# Replacements in a helical minibinder against a phosphopantetheine attachment site

Target sequence: MTRSETISHDELQSWLLDRIAFYLDRPAENIDPAVELARYGVDSVYAISIISDIEDHLQVEVDVAEARRRETVTDLTDYLLDLVA

Starting binder sequence: SEEERRKRARRIAIIIRLLPRLTSKLRRLIRAGSPRSREEIAVIIALIPEFIPELIELIREAMQ

The target was a phosphopantetheine attachment site from Thermomonosporaceae, possibly one domain of a larger protein. Its largely helical binding surface combined nonpolar and aromatic residues (F22, Y23, V45, Y46, I48, V64) with many acidic ones (D25, D43, D53, E55, D56, E61, D63). The 64-residue binder faced it with two helices, the first rich in basic side chains.

All structures here came from modelling, and the effects on binding were predicted from them, not measured. Each variant was built on and compared with the working design, the best one up to that point.

## 1. R10->M/R11->I

Predicted affinity was far lower with R10->M/R11->I. In helix 1, binder R10 had hydrogen-bonded to the backbone of target F22 and Y23, while R11 had paired with target D43 and leaned on V45. Nonpolar side chains cannot supply those polar bonds, and the variant could not be placed reliably. The pair did not show which loss mattered.

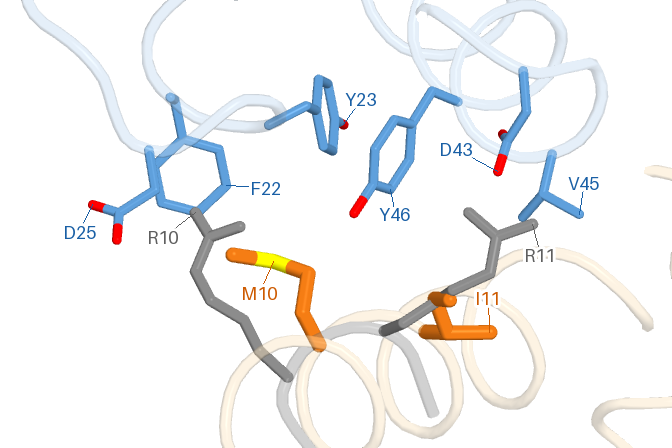
R10->M/R11->I near target F22, Y23, D43 and V45, with old side chains gray, new ones orange and target residues blue. Here and below, any dashes link polar atoms that lie close in one sampled model; the text goes by what most predictions agree on, which may be fewer bonds.

## 2. R10->A/R36->K

The variant R10->A/R36->K was inferior by the score. Alanine gave up the hydrogen bonds to target F22 and Y23. In helix 2, where binder R36 had only grazed target D63, lysine formed salt bridges with D63 and E66. These apparently did not offset the losses, which included the bridge from binder R21 to target D53.

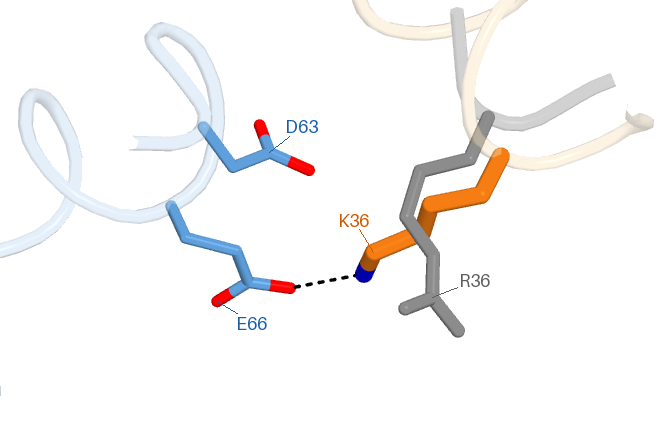
R36->K with target D63 and E66.

## 3. L22->N

L22->N lowered predicted affinity sharply. The helix 1 leucine had made only marginal contact with target I48, yet asparagine left no dependable binding arrangement. A polar amide may be costly beside this nonpolar patch, or the leucine may have supported the binder's own fold.

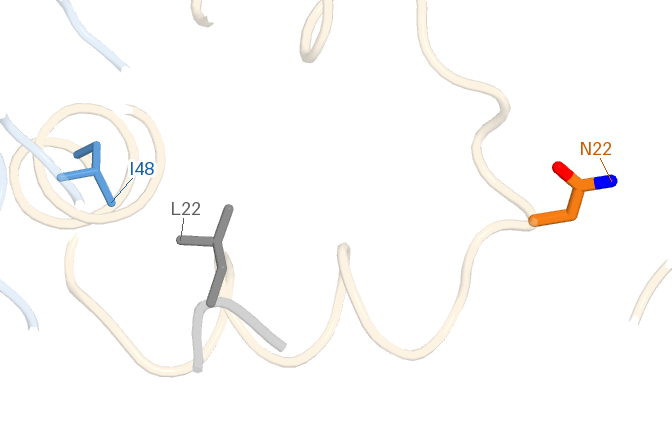
L22->N overlaid on the earlier pose, beside target I48.

## 4. R21->V/K25->R

By the score, R21->V/K25->R was far inferior. Binder R21 had reached from helix 1 to target D53, D56 and the backbone of S52, whereas valine merely brushed S52. Arginine at 25 kept the lysine's bonds to target E55 and V62 but not E61. Reduced charge pairing along this acidic stretch was a likely cause.

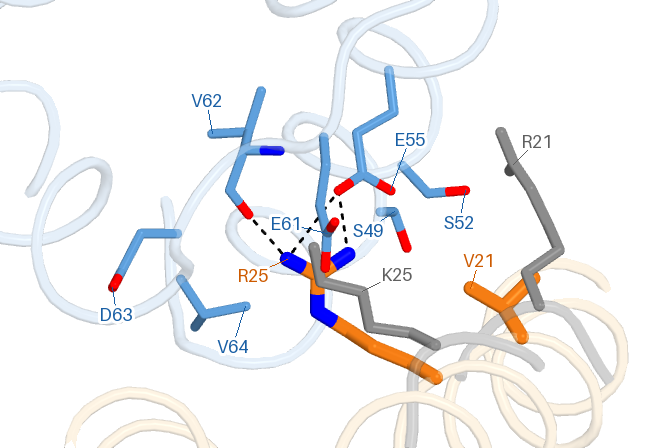
R21->V/K25->R with target S52, E55, E61 and V62.

## 5. K25->Y

With K25->Y alone, predicted affinity was much lower. Tyrosine hydrogen-bonded to target E55 and lay against E55 and V64, but lost the salt bridges to E55 and E61 and the bond to the V62 backbone. Ring packing seemed a poor substitute for a positive charge between two carboxylates.

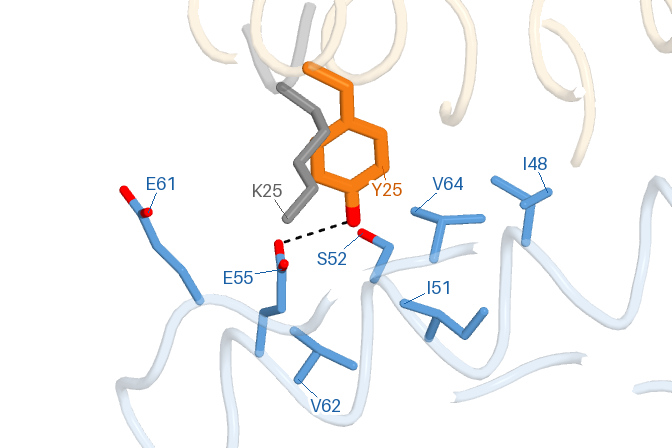
K25->Y with target E55, E61, V62 and V64.

## 6. L18->R/L47->T

The pair L18->R/L47->T proved far inferior by the score. Both leucines, one from each helix, had covered target I48. Binder R18 instead bonded to target Y23 and D53, while R17 lost its own bridge to that aspartate. The smaller binder T47 still touched target I48 but not R68. Thinner nonpolar cover may have outweighed the new bonds.

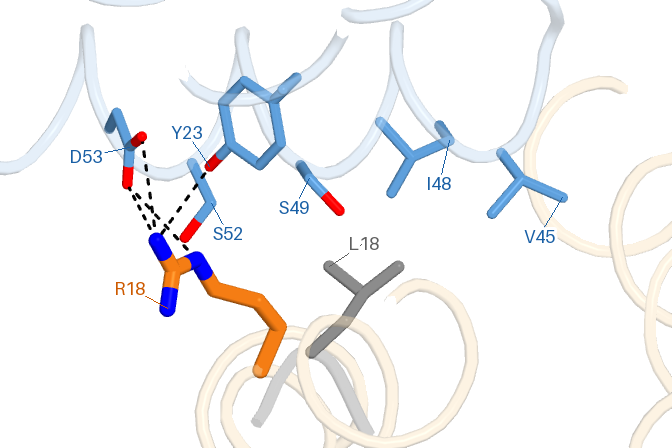
L18->R with target Y23, I48, S49 and D53.

## 7. R36->L

R36->L gave a far lower predicted affinity. The complex could no longer be modelled with confidence, which the arginine's faint contact with target D63 did not explain. Positive charge near that acidic loop may have helped at a distance.

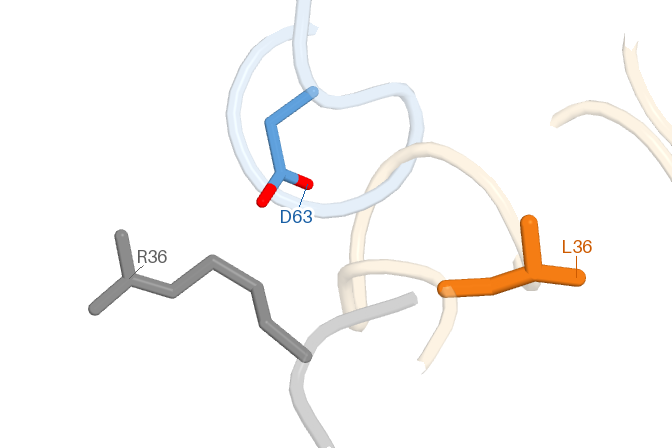
R36->L overlaid on the earlier pose, beside target D63.

## 8. R17->S/E50->N

Predicted affinity was higher with R17->S/E50->N, which became the working design. Binder R17 in helix 1 had paired with target D53, and E50 in helix 2 had hydrogen-bonded to target S44. Neither new residue held a lasting contact, but binder R11 and I14 both gained packing against target Y46. Any benefit therefore looked indirect and could not be assigned to either replacement.

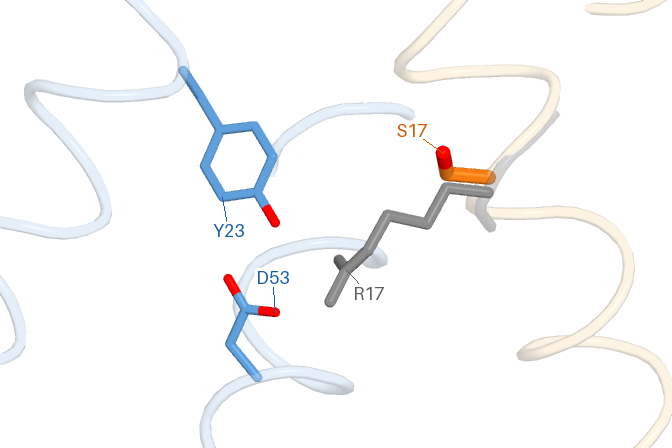
R17->S with target Y23 and D53.

## 9. R21->E/V43->I

R21->E/V43->I was inferior by the score to the new working design. Glutamate removed the salt bridges to target D53 and D56 and put a negative charge next to D56. In helix 2, isoleucine fitted against target V64 and A65 more fully than valine had, probably too small a gain to cover the charge reversal.

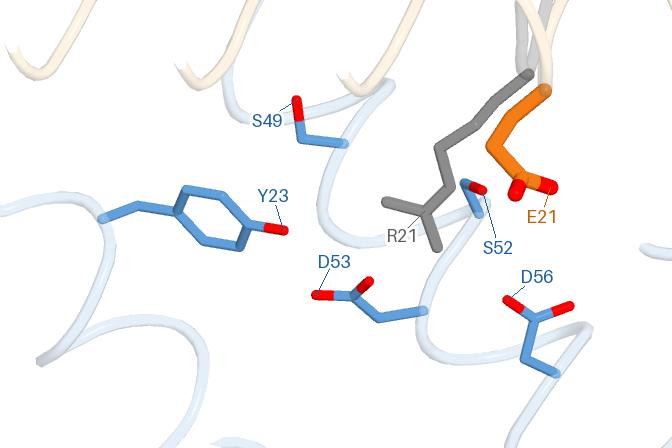
R21->E with target S52, D53 and D56.

## 10. R10->K/R11->D

For R10->K/R11->D, predicted affinity was far lower. Lysine kept the backbone bond to target F22 and paired with D25, but lost Y23. Aspartate hydrogen-bonded to target Y46, giving up the D43 salt bridge and the packing against V45 and Y46. As in variant 1, removal of binder R11 was a plausible cause but was not isolated.

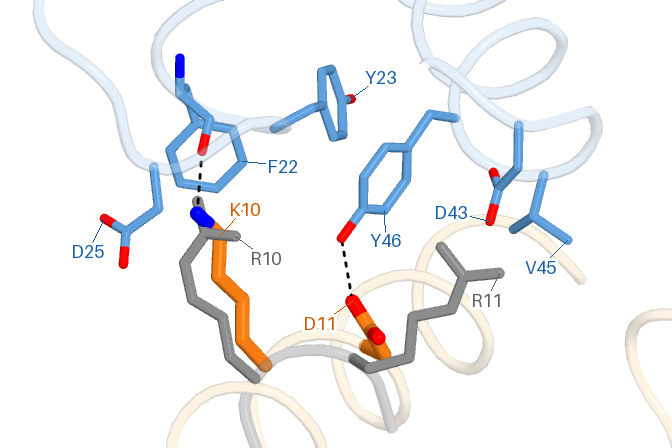
R10->K/R11->D with target F22, D25, D43 and Y46.

## 11. L29->N

The single replacement L29->N was far inferior by the score. Neither residue at this helix 1 position consistently touched the target, so direct contacts offered no explanation. Distant binder residues R6 and R10 lost contact with target D25, suggesting that the leucine helped hold the binder in shape.

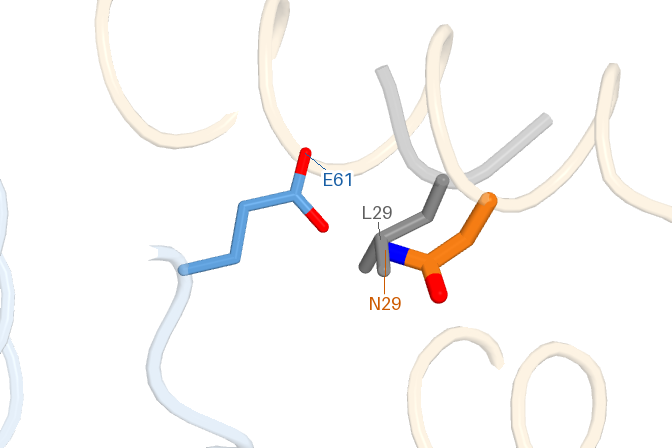
L29->N with target E61.

## 12. F51->I

F51->I raised predicted affinity and was carried forward. In helix 2, phenylalanine had rested on target V45, which isoleucine scarcely reached. Binder V43 gained contact with target A65, while binder I44 lost target V64. The helix may have settled differently, but these contacts did not clearly account for the gain.

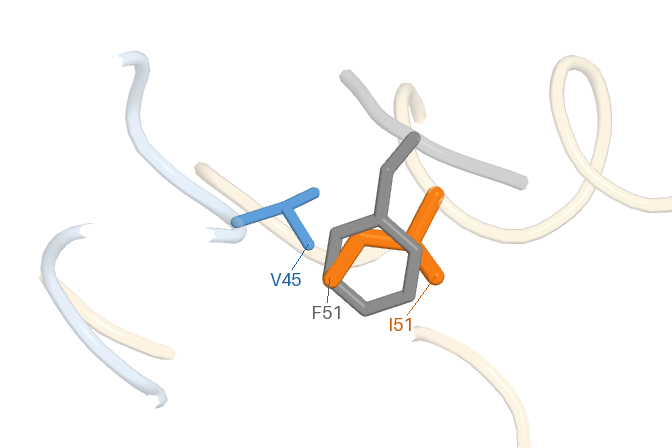
F51->I with target V45.

## 13. S17->R/N50->E

Restoring the starting residues with S17->R/N50->E left predicted affinity about the same, and the working design kept S17 and N50. Arginine regained its bridge to target D53, while glutamate found no stable partner. That bridge appeared to add little, and the advantage seen in variant 8 may have depended on the surrounding sequence.

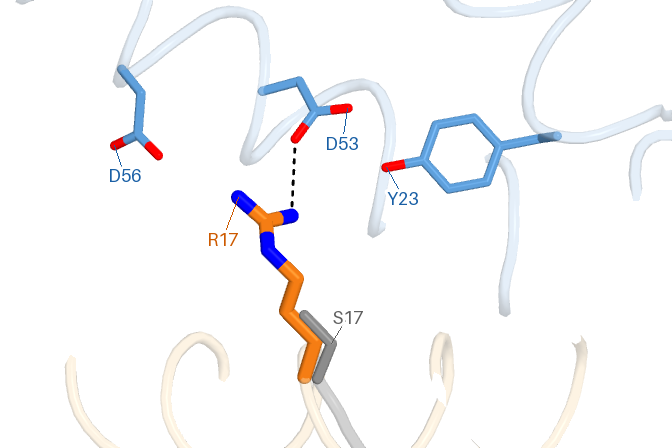
S17->R with target Y23, D53 and D56.

## 14. I51->F/P53->A

I51->F/P53->A was superior by the score and became the working design. The restored ring lay against target S44, V45 and I48, and binder L18, L22 and K25 gained packing too. Binder position 53 had no persistent target contact before or after. Yet only P53->A separated this sequence from the lower-ranked variant 8, which pointed to the alanine. Removing proline may have made helix 2 more regular.

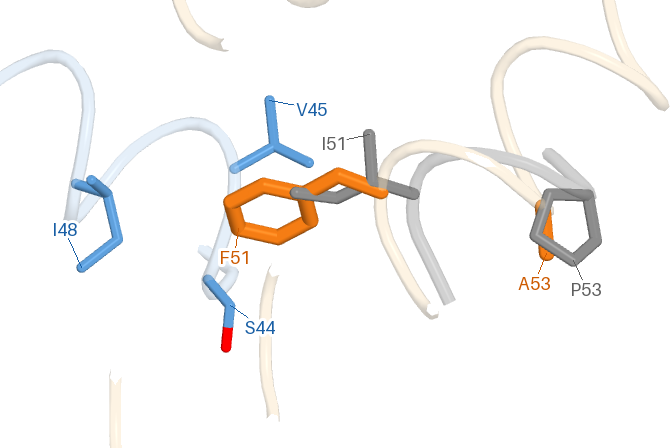
I51->F/P53->A with target S44, V45 and I48.

## 15. I14->M

Predicted affinity fell with I14->M. In helix 1, isoleucine had touched target Y23, and methionine extended this to V45 and Y46, while binder L18 lost target S49. The wider reach did not help, perhaps because a flexible chain costs more to fix in place.

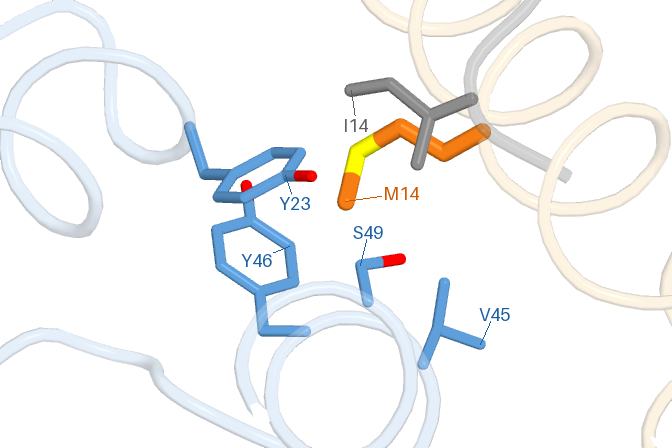
I14->M with target Y23, V45, Y46 and S49.

## 16. R10->V/R21->T

The combination R10->V/R21->T was inferior by the score. Valine no longer engaged target F22, Y23 or D25, and threonine only skimmed target S52, without the bridges to D53 and D56. This agreed with the other variants lacking binder R21, although each carried a second replacement.

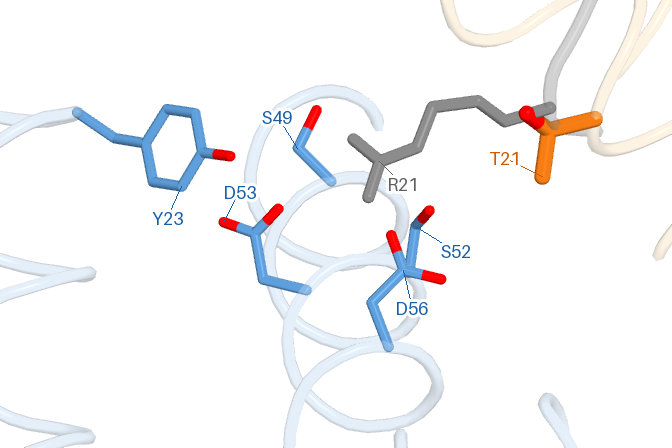
R21->T with target S52, D53 and D56.

## 17. R10->M

On its own, R10->M left predicted affinity essentially unchanged and was not kept. Methionine traded the backbone hydrogen bonds to target F22 and Y23 for packing against F22. Those bonds thus seemed replaceable, shifting suspicion in variant 1 toward R11->I, though the background sequence differed.

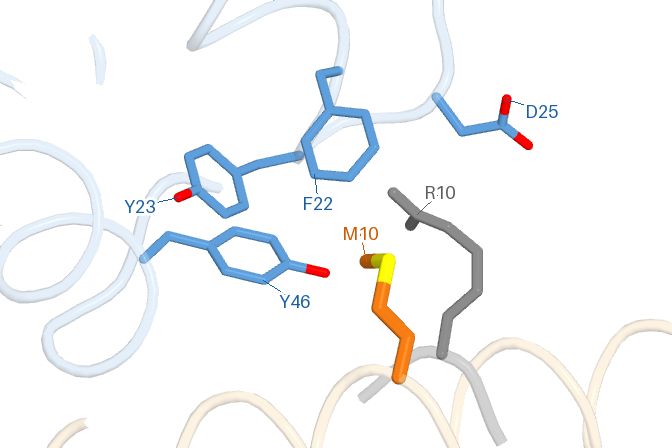
R10->M with target F22, Y23, D25 and Y46.

## 18. A42->P

A42->P was about level by the score, so the working design stood. Neither residue at this helix 2 position engaged the target. Binder E39 lost target A65 and R69, while binder R28 and I44 gained packing against target E61 and V64, respectively. Proline usually strains a helix, and its tolerance here had no clear explanation.

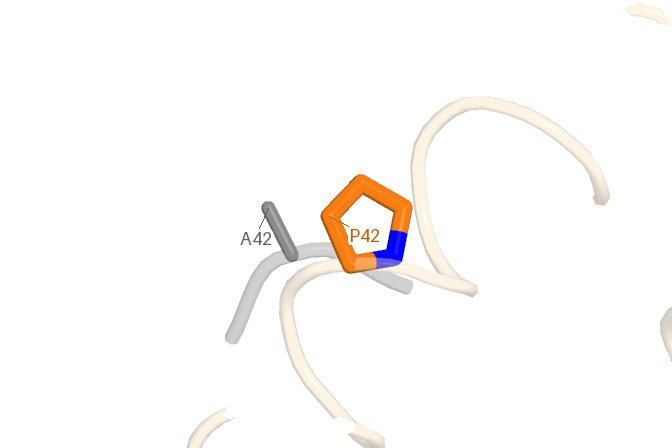
A42->P, with no target residue near enough to draw.

## 19. I14->R/F51->L

Predicted affinity dropped steeply with I14->R/F51->L. Arginine touched target Y23 and V45, but nearby binder R10 lost its bonds to the target backbone. Leucine hardly reached target V45, where phenylalanine had spanned S44, V45 and I48. Added charge and reduced cover at this nonpolar patch may both have contributed.

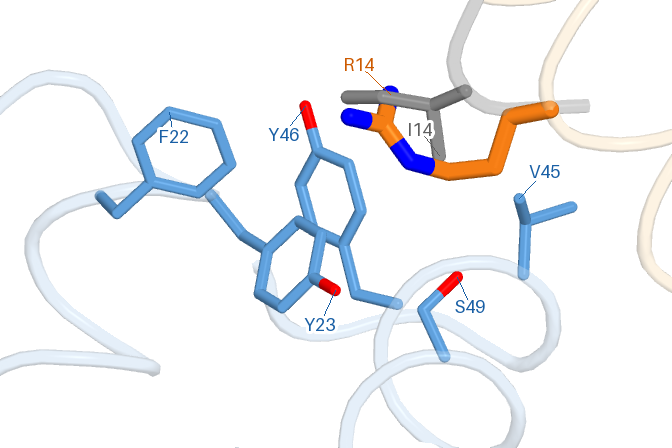
I14->R with target F22, Y23, V45 and Y46.

## The final design

Variant 14 was the best overall, with a far higher predicted affinity than the start, from which it differed by R17->S/E50->N/P53->A.

Final binder sequence: SEEERRKRARRIAIIISLLPRLTSKLRRLIRAGSPRSREEIAVIIALIPNFIAELIELIREAMQ

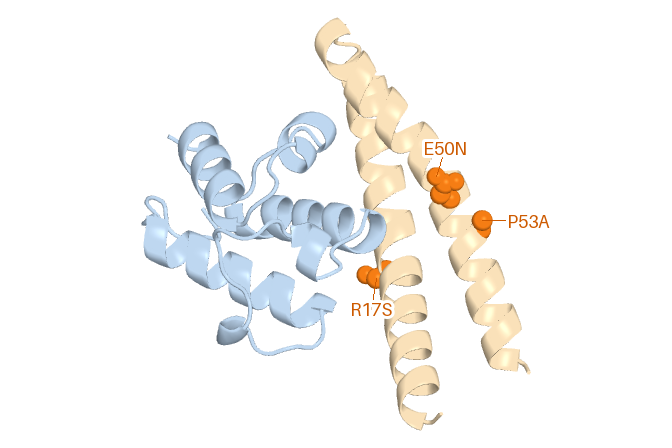
The whole final complex, with the target pale blue, the binder pale orange and side chains that differ from the start as orange spheres.

## What this target wants from a binder

The predictions favored long, positive side chains on helix 1 facing the target's acids: binder R11 at target D43, R21 at target D53 and D56, and K25 at target E55 and E61. Of these, only K25 was tested alone. Charge seemed optional at binder position 17, and position 10 accepted methionine.

They also favored nonpolar cover over target V45 and I48, supplied by binder I15, L18, L22, L47 and F51, with binder I14 against target Y23. Isoleucine also served at position 51 while P53 was present. Away from direct contact, the preference was for leucine at binder position 29 and alanine over proline at 53.

The predictions argued against asparagine at binder positions 22 and 29, methionine at 14, tyrosine at 25 and leucine at 36. Paired replacements also cautioned against acids at 11 and 21, short side chains at 21, and arginine at 14 and 18. Added contacts often accompanied lower predicted affinity, so the favored pattern was to preserve the main charge pairs, the nonpolar center and the helices presenting them.